# Substitutions in a nanobody against endoribonuclease YbeY

The target is bacterial endoribonuclease YbeY: MDVKEVENWTIKCLGELGYEDTEMSVLLVSDEHIRDLNRRYLSRDRPTNVISFSQQEGMGPAGNHLGDVVISIDTAKTEAMEAGMDMRSRLVELLVHGICHLAGYEHEGVDDVQAKEMARVEKMLIQKIKGY

The starting nanobody, numbered sequentially along its chain, is: QVQLQESGGGSVQAGGSLRLSCVASGSDFSDFAFDWYRQAPGKQRELVAGISIGGSTNYGDFVKGRFTISRDNAKNTVYLQMDSLKPEDTAVYYCAATVPDSGNHLSRYWGHGTQVTVSS

In silico complex, binder last:
Amino acid sequence: MDVKEVENWTIKCLGELGYEDTEMSVLLVSDEHIRDLNRRYLSRDRPTNVISFSQQEGMGPAGNHLGDVVISIDTAKTEAMEAGMDMRSRLVELLVHGICHLAGYEHEGVDDVQAKEMARVEKMLIQKIKGY
Amino acid sequence: QVQLQESGGGSVQAGGSLRLSCVASGSDFSDFAFDWYRQAPGKQRELVAGISIGGSTNYGDFVKGRFTISRDNAKNTVYLQMDSLKPEDTAVYYCAATVPDSGNHLSRYWGHGTQVTVSS
């Protein structure tokens, strides 16, 4: 796994969404690490595939920072194997999902139109990353 | 909206102590996890200490038992007790509050920061 590749995917997604002067963080972690985050912030003592932290308006250290996306490599690998897809493709899916949440898209607790719009944007971003 | 205000920073000699406070307003304090972060000039922001909704604590490796985070839900305040301070602890210290939005998505709010300066 090339960290530069993940960086390039992230920059491409931000550009497509209109965030060219905006930064964000992507953390690739173990199941143990993401389980700790899940327990601390979501009261769930188990691993998960991705957690996103949006930075709300207010005063603080970050100026042009959209937030953080944290992905478990271990869970991503398991999910890729179970779905019969390569690990790289699964990482792209999880990254795009997290970025869309930071950009304000939602698929739970919303109507079908909003959920379909998020799915459309996710598909478009994945296609741009893969060069389709 | 959540607003956070840090206080208690200042200048102290190496070996000294400071107690930082972070007062939260605008929402239910008991629903948030809190963290203290610090950032020195030219350095990346780093986690100092965190305290979960349920009161469990965690610390950055560099703390080595010198700092203690606590919360007082009745006063809507989070504290960072800093003992045995070293010059390398010099930084702006930020309070952050984290609350679940939906699913695995969280919102994080930041205070303005308070300066801590440790002289040798």

Nothing here is measured: the structures and the changes in binding come from a computer's prediction of each variant's interface.

## S102A and R108T

What happens when two polar side chains in the binder's CDR3 loop are shortened?

The predicted effect is negative, so the starting design remains the incumbent, the best so far. Ser102 hydrogen-bonds to target Glu106, which alanine only grazes. Arg108 lies against target Phe53 and forms a salt bridge with Asp68, whereas threonine keeps just the backbone hydrogen bonds to target Ser54 and Gln56. Either loss could matter, and the contacts of binder His105 shift too.

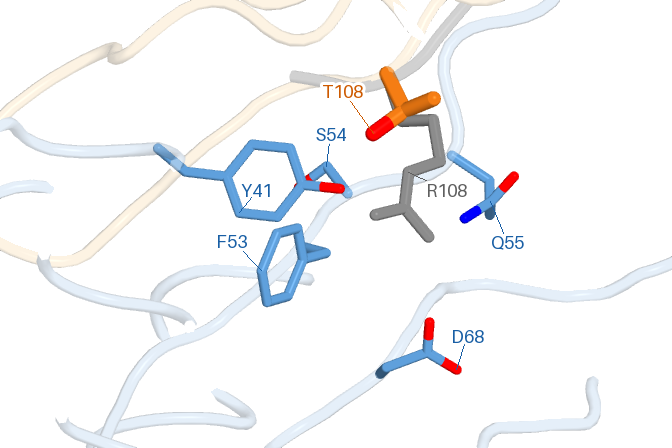
R108T near target Phe53, Ser54 and Asp68, with the old side chain in gray, the new one in orange and target residues in blue. The close-ups each come from a single predicted structure, whose polar contacts are dashed; the text counts only contacts that most of the models share.

## A33V and N58Y

How does the binder respond to larger residues in CDR1 and CDR2?

The modelled interaction gets stronger, and this variant becomes the incumbent. Val33 rests on target Tyr41 as alanine does, but offers more nonpolar surface. Tyr58 stays against target Arg40, trading asparagine's hydrogen bond with that residue for one with Tyr41. A snugger fit around this helical patch is a plausible cause, though the credit cannot be divided.

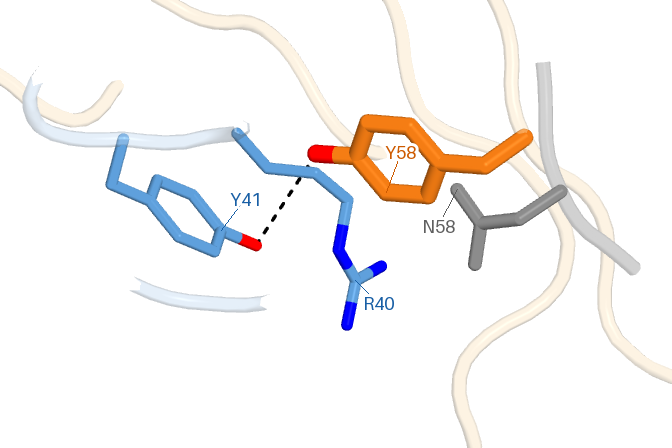
N58Y beside target Arg40 and Tyr41.

## S52N and G103Y

What comes of an amide in CDR2 and a ring in place of a CDR3 glycine?

Predicted binding is about the same, and the incumbent stays. Binder residue 52 only brushes target Arg40, as either serine or asparagine. Gly103 makes a backbone hydrogen bond to target Glu108, while Tyr103 bonds to Arg44 instead, leans on it and also hydrogen-bonds to Arg46. There seems to be room for a ring here, but the added contacts bring no net gain.

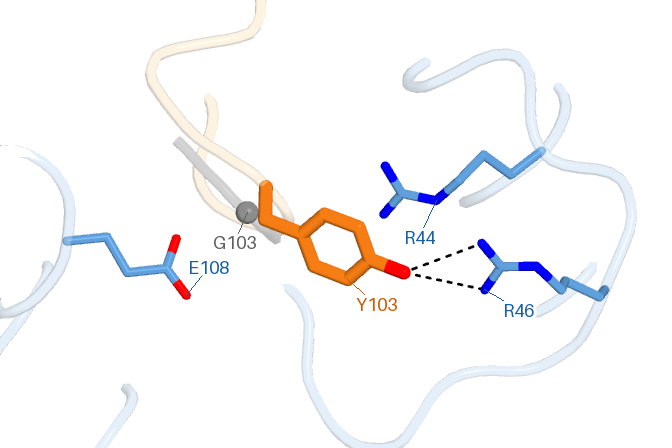
G103Y among target Arg44, Arg46 and Glu108.

## Y58N and T98S

What if position 58 returns to asparagine while Thr98 in CDR3 loses a methyl group?

The predicted effect is neutral, so neither substitution is kept. Asn58 recovers its hydrogen bond to target Arg40 and gives up the one to Tyr41. Ser98 still touches target Tyr41 but no longer reaches Phe53. This hints that Val33 matters more than Tyr58 in the earlier gain, although the accompanying T98S leaves that uncertain.

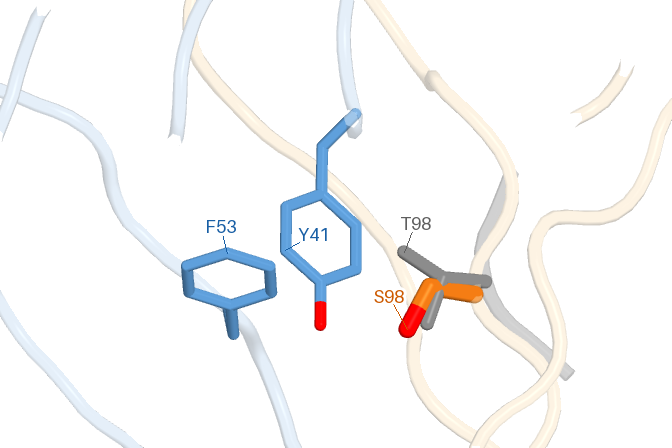
T98S next to target Tyr41 and Phe53.

## V33Y and Y58E

How do a tyrosine at 33 and an acid at 58 fare?

This variant is expected to be a much weaker binder and is dropped. Tyr33 spreads across target Arg40 and Tyr41, where valine touches only Tyr41. Glu58 replaces tyrosine's packing and hydrogen bond with a salt bridge to Arg40. These contacts look reasonable and do not explain the loss. The ring may be too bulky for position 33, or the salt bridge may not repay the cost of stripping water from the acid.

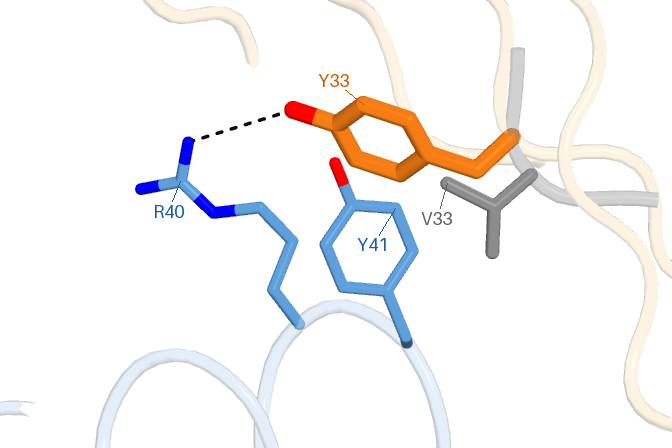
V33Y beside target Arg40 and Tyr41.

## P100K and D101R

What do two positive charges in CDR3 do?

Their predicted effect is positive, and both pass into the new incumbent. Asp101 sits near target Glu106, acid beside acid, and arginine removes that likely repulsion while scarcely touching the glutamate. Lys100 keeps proline's contact with target Leu42, though its charge comes close to Arg44. Relief of the repulsion is a reasonable reading, but replacing a rigid proline could also let the loop settle differently.

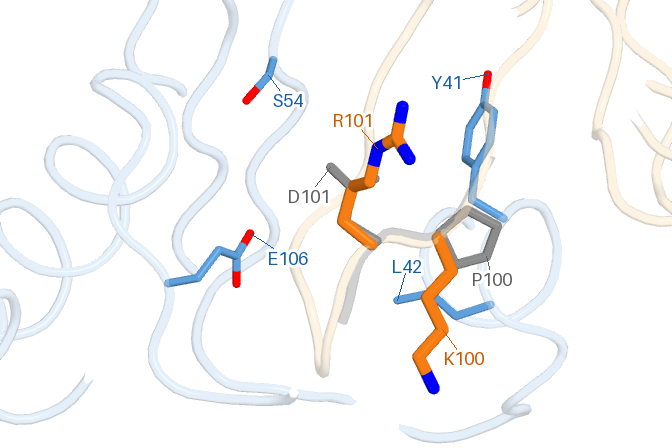
P100K and D101R with target Tyr41, Leu42, Ser54 and Glu106.

## F32Y and S52T

What follows from adding a hydroxyl in CDR1 and a methyl in CDR2?

The variant is expected to be a stronger binder and takes over as incumbent. Thr52 packs against target Arg40, which serine hardly reaches. Binder residue 32 has no consistent target contact before or after. Meanwhile binder Arg108 exchanges its salt bridge with target Asp68 for a hydrogen bond to Tyr41. The threonine offers the more direct explanation, but an indirect contribution from Tyr32 remains possible.

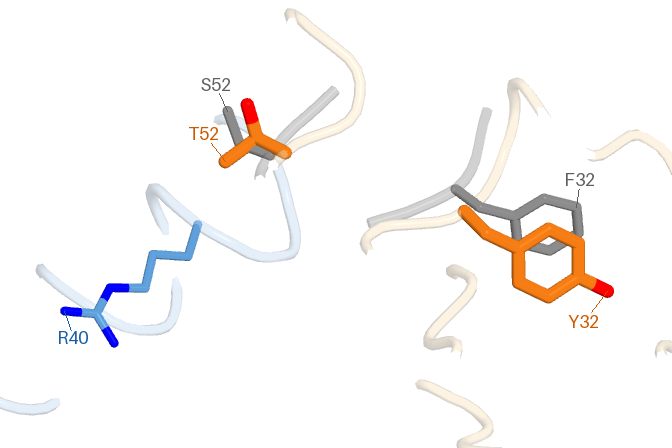
S52T and F32Y, with target Arg40.

## L106W and S107Q

What happens when neighbouring CDR3 residues both grow?

The modelled interaction gets far weaker, and the incumbent stands. Trp106 keeps leucine's contacts with target Tyr41, Leu42 and Phe53, along with the backbone bonds to target Ser52 and Ser54. Residue 107 moves from target Gln56 to Ser54. Around them, the binder loses the contact of Lys100 with Leu42 and the hydrogen bonds from Asn104 to Arg44 and Arg108 to Tyr41, although the Asp68 salt bridge returns. The large indole may be pushing its neighbours out of place.

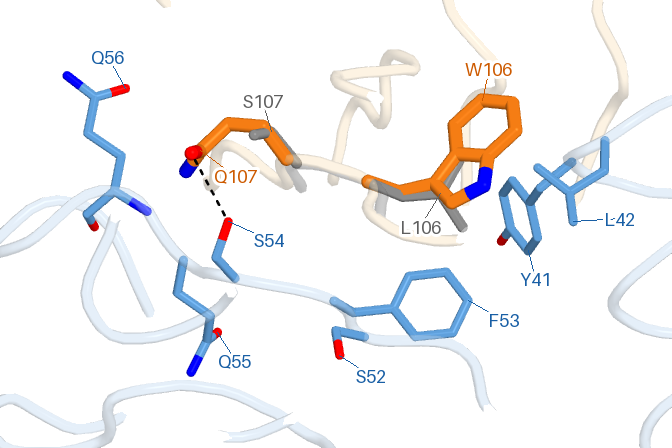
L106W and S107Q by target Tyr41, Leu42 and the stretch from Ser52 to Gln56.

## V33F and H105Y

How do phenylalanine at 33 and tyrosine at 105 affect the interface?

The predicted effect is strongly negative, so both are discarded. Binder His105 hydrogen-bonds to target Ser54, His101 and Glu106. Tyrosine packs in the same area but bonds only to the backbone of His101, suggesting that it cannot reproduce the geometry of histidine's ring nitrogens. Phe33 still touches target Tyr41, yet binder Thr52 comes away from Arg40, perhaps through crowding. Either substitution could be responsible.

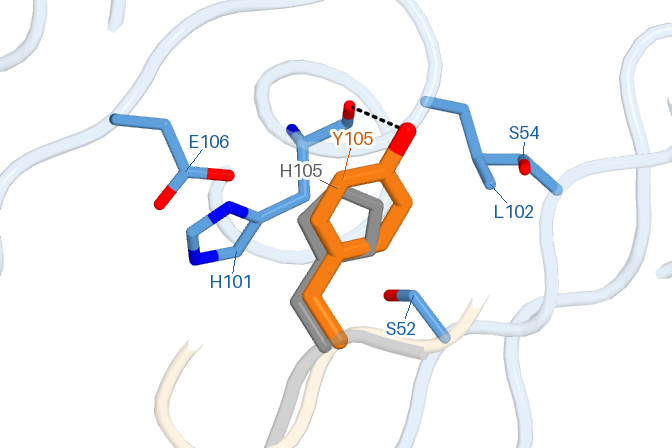
H105Y among target Ser52, Ser54, His101, Leu102 and Glu106.

## V99I and L106P

What is the result of an isoleucine and a proline in CDR3?

A much weaker binder is expected, and the incumbent is unchanged. Residue 99 makes no lasting target contact in either form. Pro106 touches target Leu42, Ile51 and Phe53, but loses leucine's contact with Tyr41 and its backbone bond to target Ser52. Proline has no amide hydrogen to donate, so it probably disrupts the pairing with the target's strand. Binder residues 102, 103 and 105 also lose hydrogen bonds.

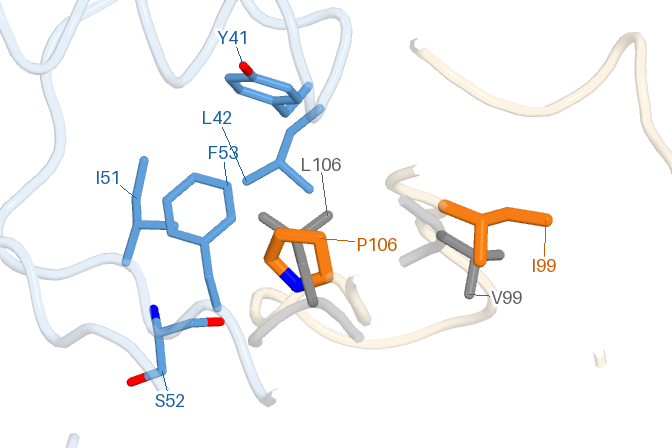
L106P and V99I, with target Tyr41, Leu42, Ile51, Ser52 and Phe53.

## Y58W and Y109T

What if one binder tyrosine becomes larger and another smaller?

The modelled interaction holds roughly steady, and the incumbent is retained. Trp58 lies on target Arg40 just as tyrosine does. In CDR3, Thr109 gives up the ring's packing on target Gln56 and only skims Gln56 and Glu57. Unless the effects cancel, neither position seems to need tyrosine in particular.

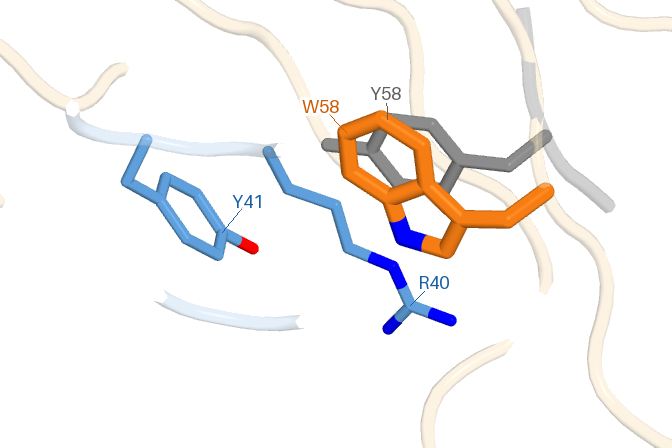
Y58W beside target Arg40 and Tyr41.

## R101Y and G103D

How does CDR3 behave with one arginine fewer and an added aspartate?

There is no clear predicted effect, and the variant is set aside. Tyr101 packs against target Glu106 more fully than arginine does. Asp103 replaces glycine's backbone bonds to target Arg44 and Glu108 with a salt bridge to the former and a like-charge approach to the latter, which may offset each other. The result also suggests that position 101 need not be positive.

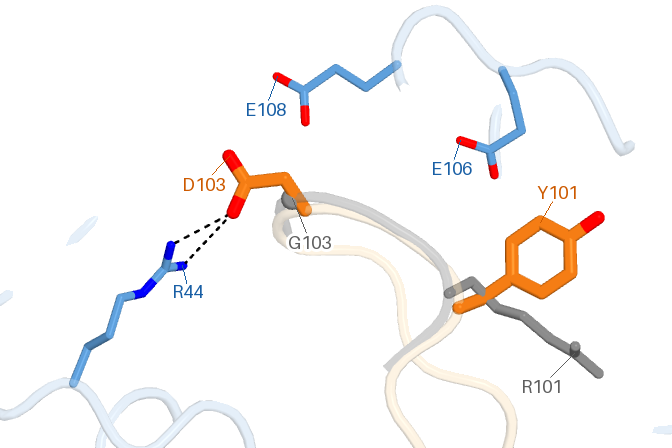
G103D and R101Y near target Arg44, Glu106 and Glu108.

## T98Y and L106N

What do a ring at 98 and a polar amide at 106 bring?

The modelled interaction gets weaker, so neither is carried forward. Tyr98 touches target Tyr41 and Phe53, as threonine does. Asn106 keeps the strand pairing and the Phe53 contact and hydrogen-bonds to the backbone of Tyr41, but it loses leucine's packing on Tyr41 and Leu42. An amide is probably a poor match for this oily patch. Binder Arg108 also lets go of Tyr41 and Phe53, possibly displaced by the new ring.

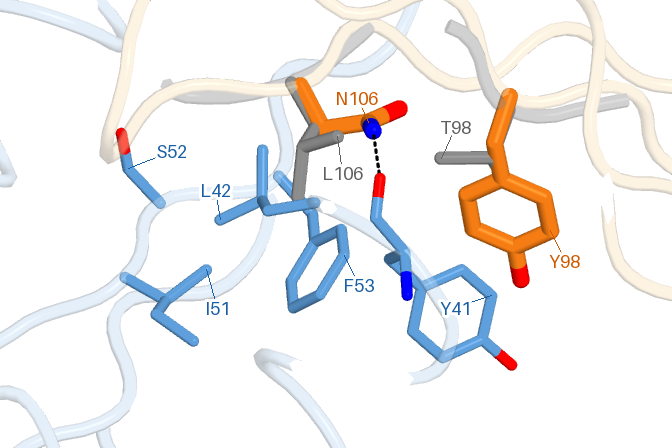
L106N and T98Y by target Tyr41, Leu42, Ile51, Ser52 and Phe53.

## Y58F and S107E

What changes when residue 58 loses its hydroxyl and residue 107 becomes acidic?

Binding is expected to stay much as it is, leaving the incumbent in place. Phe58 preserves the packing on target Arg40, so the hydroxyl appears dispensable. Glu107 hydrogen-bonds to target Gln56, which serine simply rests against. If that bond is exposed to water, it may add little.

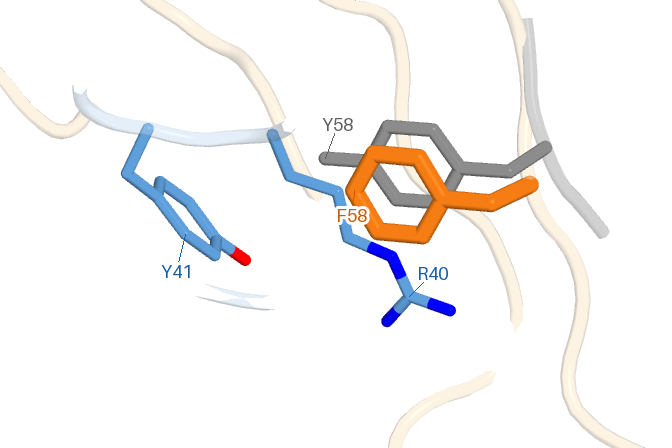
Y58F next to target Arg40 and Tyr41.

## S107T and Y109M

How do threonine and methionine fare toward the end of CDR3?

The predicted effect is negligible, and the incumbent continues. Thr107 keeps serine's contact with target Gln56 and adds a hydrogen bond to Ser54. Met109 takes over tyrosine's packing on Gln56, which binder Gln1 now also reaches. This target loop seems to accept varied partners without rewarding them.

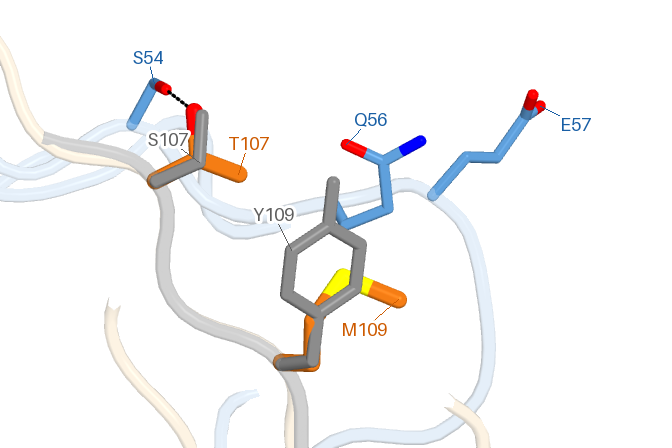
S107T and Y109M near target Ser54, Gln56 and Glu57.

## R101I and Y109F

What happens when two CDR3 side chains become nonpolar?

The modelled interaction is essentially unchanged, so the variant is not adopted. Ile101, like arginine, makes only glancing contact with target Glu106. Phe109 lies on target Gln56 as tyrosine does, and binder Ser107 gains a hydrogen bond there. With arginine, tyrosine and isoleucine faring alike at 101, any earlier benefit at this position probably comes from removing aspartate.

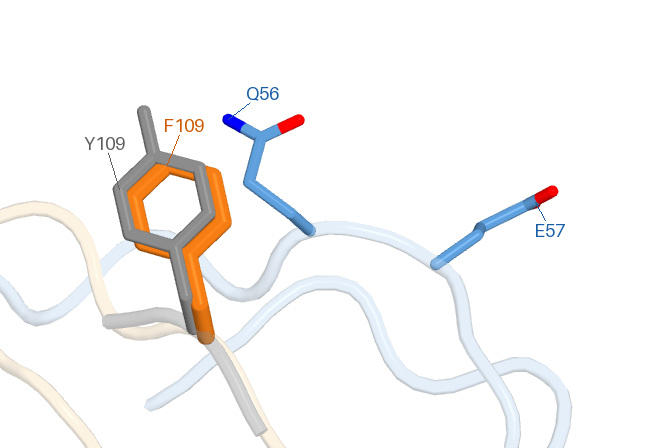
Y109F beside target Gln56 and Glu57.

## S102M and L106W

What results from pairing a methionine at 102 with tryptophan at 106?

The predicted effect is sharply negative, and the incumbent holds. The binder can no longer be placed reliably on the target, so no new contacts can be read. Methionine removes the hydroxyl that bonds to target Glu106, and tryptophan replaces the leucine lying against Tyr41, Leu42 and Phe53. Both Trp106 variants lose heavily, which points toward a size limit without isolating it.

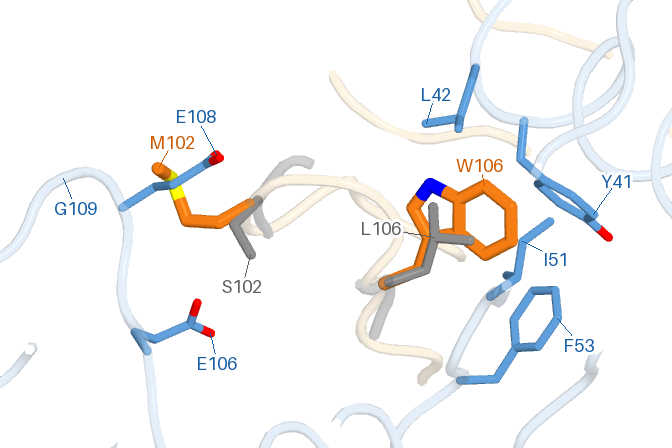
L106W and S102M, with target Tyr41, Leu42, Ile51, Phe53, Glu106 and Glu108.

## V33L and G103E

How do leucine at 33 and glutamate at 103 compare with the incumbent's residues?

This variant is expected to be a far weaker binder and is not kept. Leu33 still contacts target Tyr41. Glu103 retains glycine's backbone bonds and adds packing and a salt bridge with target Arg44, but approaches the like-charged Glu108. The contacts offer no clear cause. Since Asp103 is tolerated with similar charge pairings, and every variant with a residue larger than valine at 33 loses heavily, Leu33 is the likelier suspect.

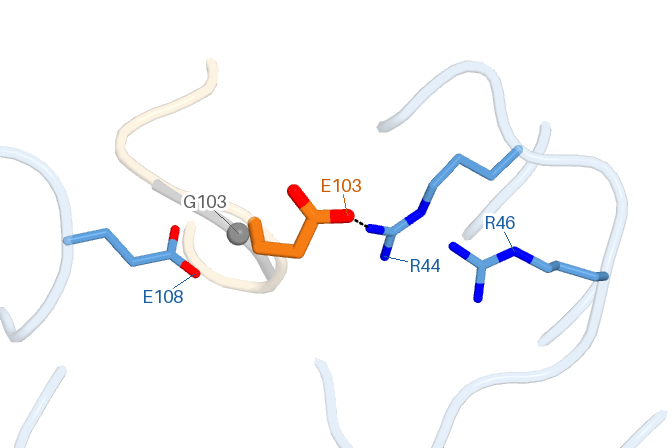
G103E among target Arg44, Arg46 and Glu108.

## The resulting design

Which design comes out best overall?

It is the incumbent formed by F32Y and S52T, which also carries A33V, N58Y, P100K and D101R. It is expected to be a much stronger binder than the start, and its interface is predicted with confidence.

Its sequence is: QVQLQESGGGSVQAGGSLRLSCVASGSDFSDYVFDWYRQAPGKQRELVAGITIGGSTYYGDFVKGRFTISRDNAKNTVYLQMDSLKPEDTAVYYCAATVKRSGNHLSRYWGHGTQVTVSS

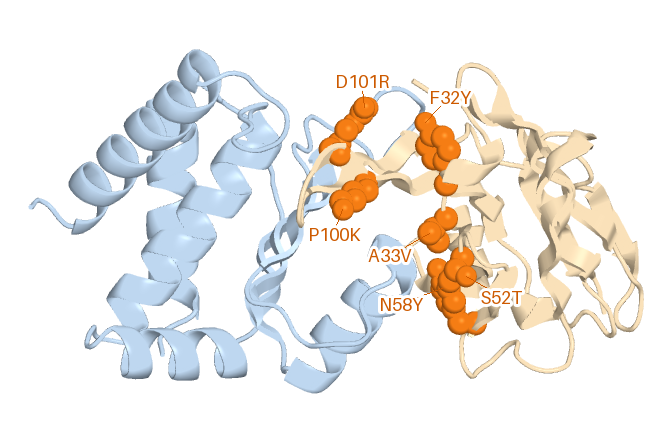
The final complex, with the target in pale blue, the binder in pale orange and the side chains that differ from the start as orange spheres.

## What does YbeY want from a binder?

The predictions favor a CDR3 that pairs its backbone with target Ser52, Ser54 and Gln56 through binder Asn104, Leu106 and Arg108. Position 106 appears to need a medium-sized hydrophobic side chain against target Tyr41, Leu42 and Phe53, since variants with tryptophan, proline or asparagine there all lose ground.

Around it, the favored designs keep polar side chains: Ser102 toward target Glu106, His105 toward Ser54, His101 and Glu106, and a long Arg108 across Phe53. Binder Asn104 bonds to target Arg44 and Thr48, and binder Asp35 to Tyr41, though neither is ever varied.

On the target's helix, the predictions favor compact side chains, with Val33 and Thr98 against Tyr41 and Thr52 against Arg40. Position 58 accepts several aromatic rings or asparagine, and positions 101, 107 and 109 are also permissive. Position 103 tolerates tyrosine or aspartate without evident gain.

The features to avoid are bulk beyond valine at 33, a proline that interrupts the strand pairing, and probably an acid at 101 next to target Glu106. Glutamate at 58 or 103 is also suspect, despite the salt bridges it forms. Because the substitutions come in pairs, these preferences are inferences from predicted patterns.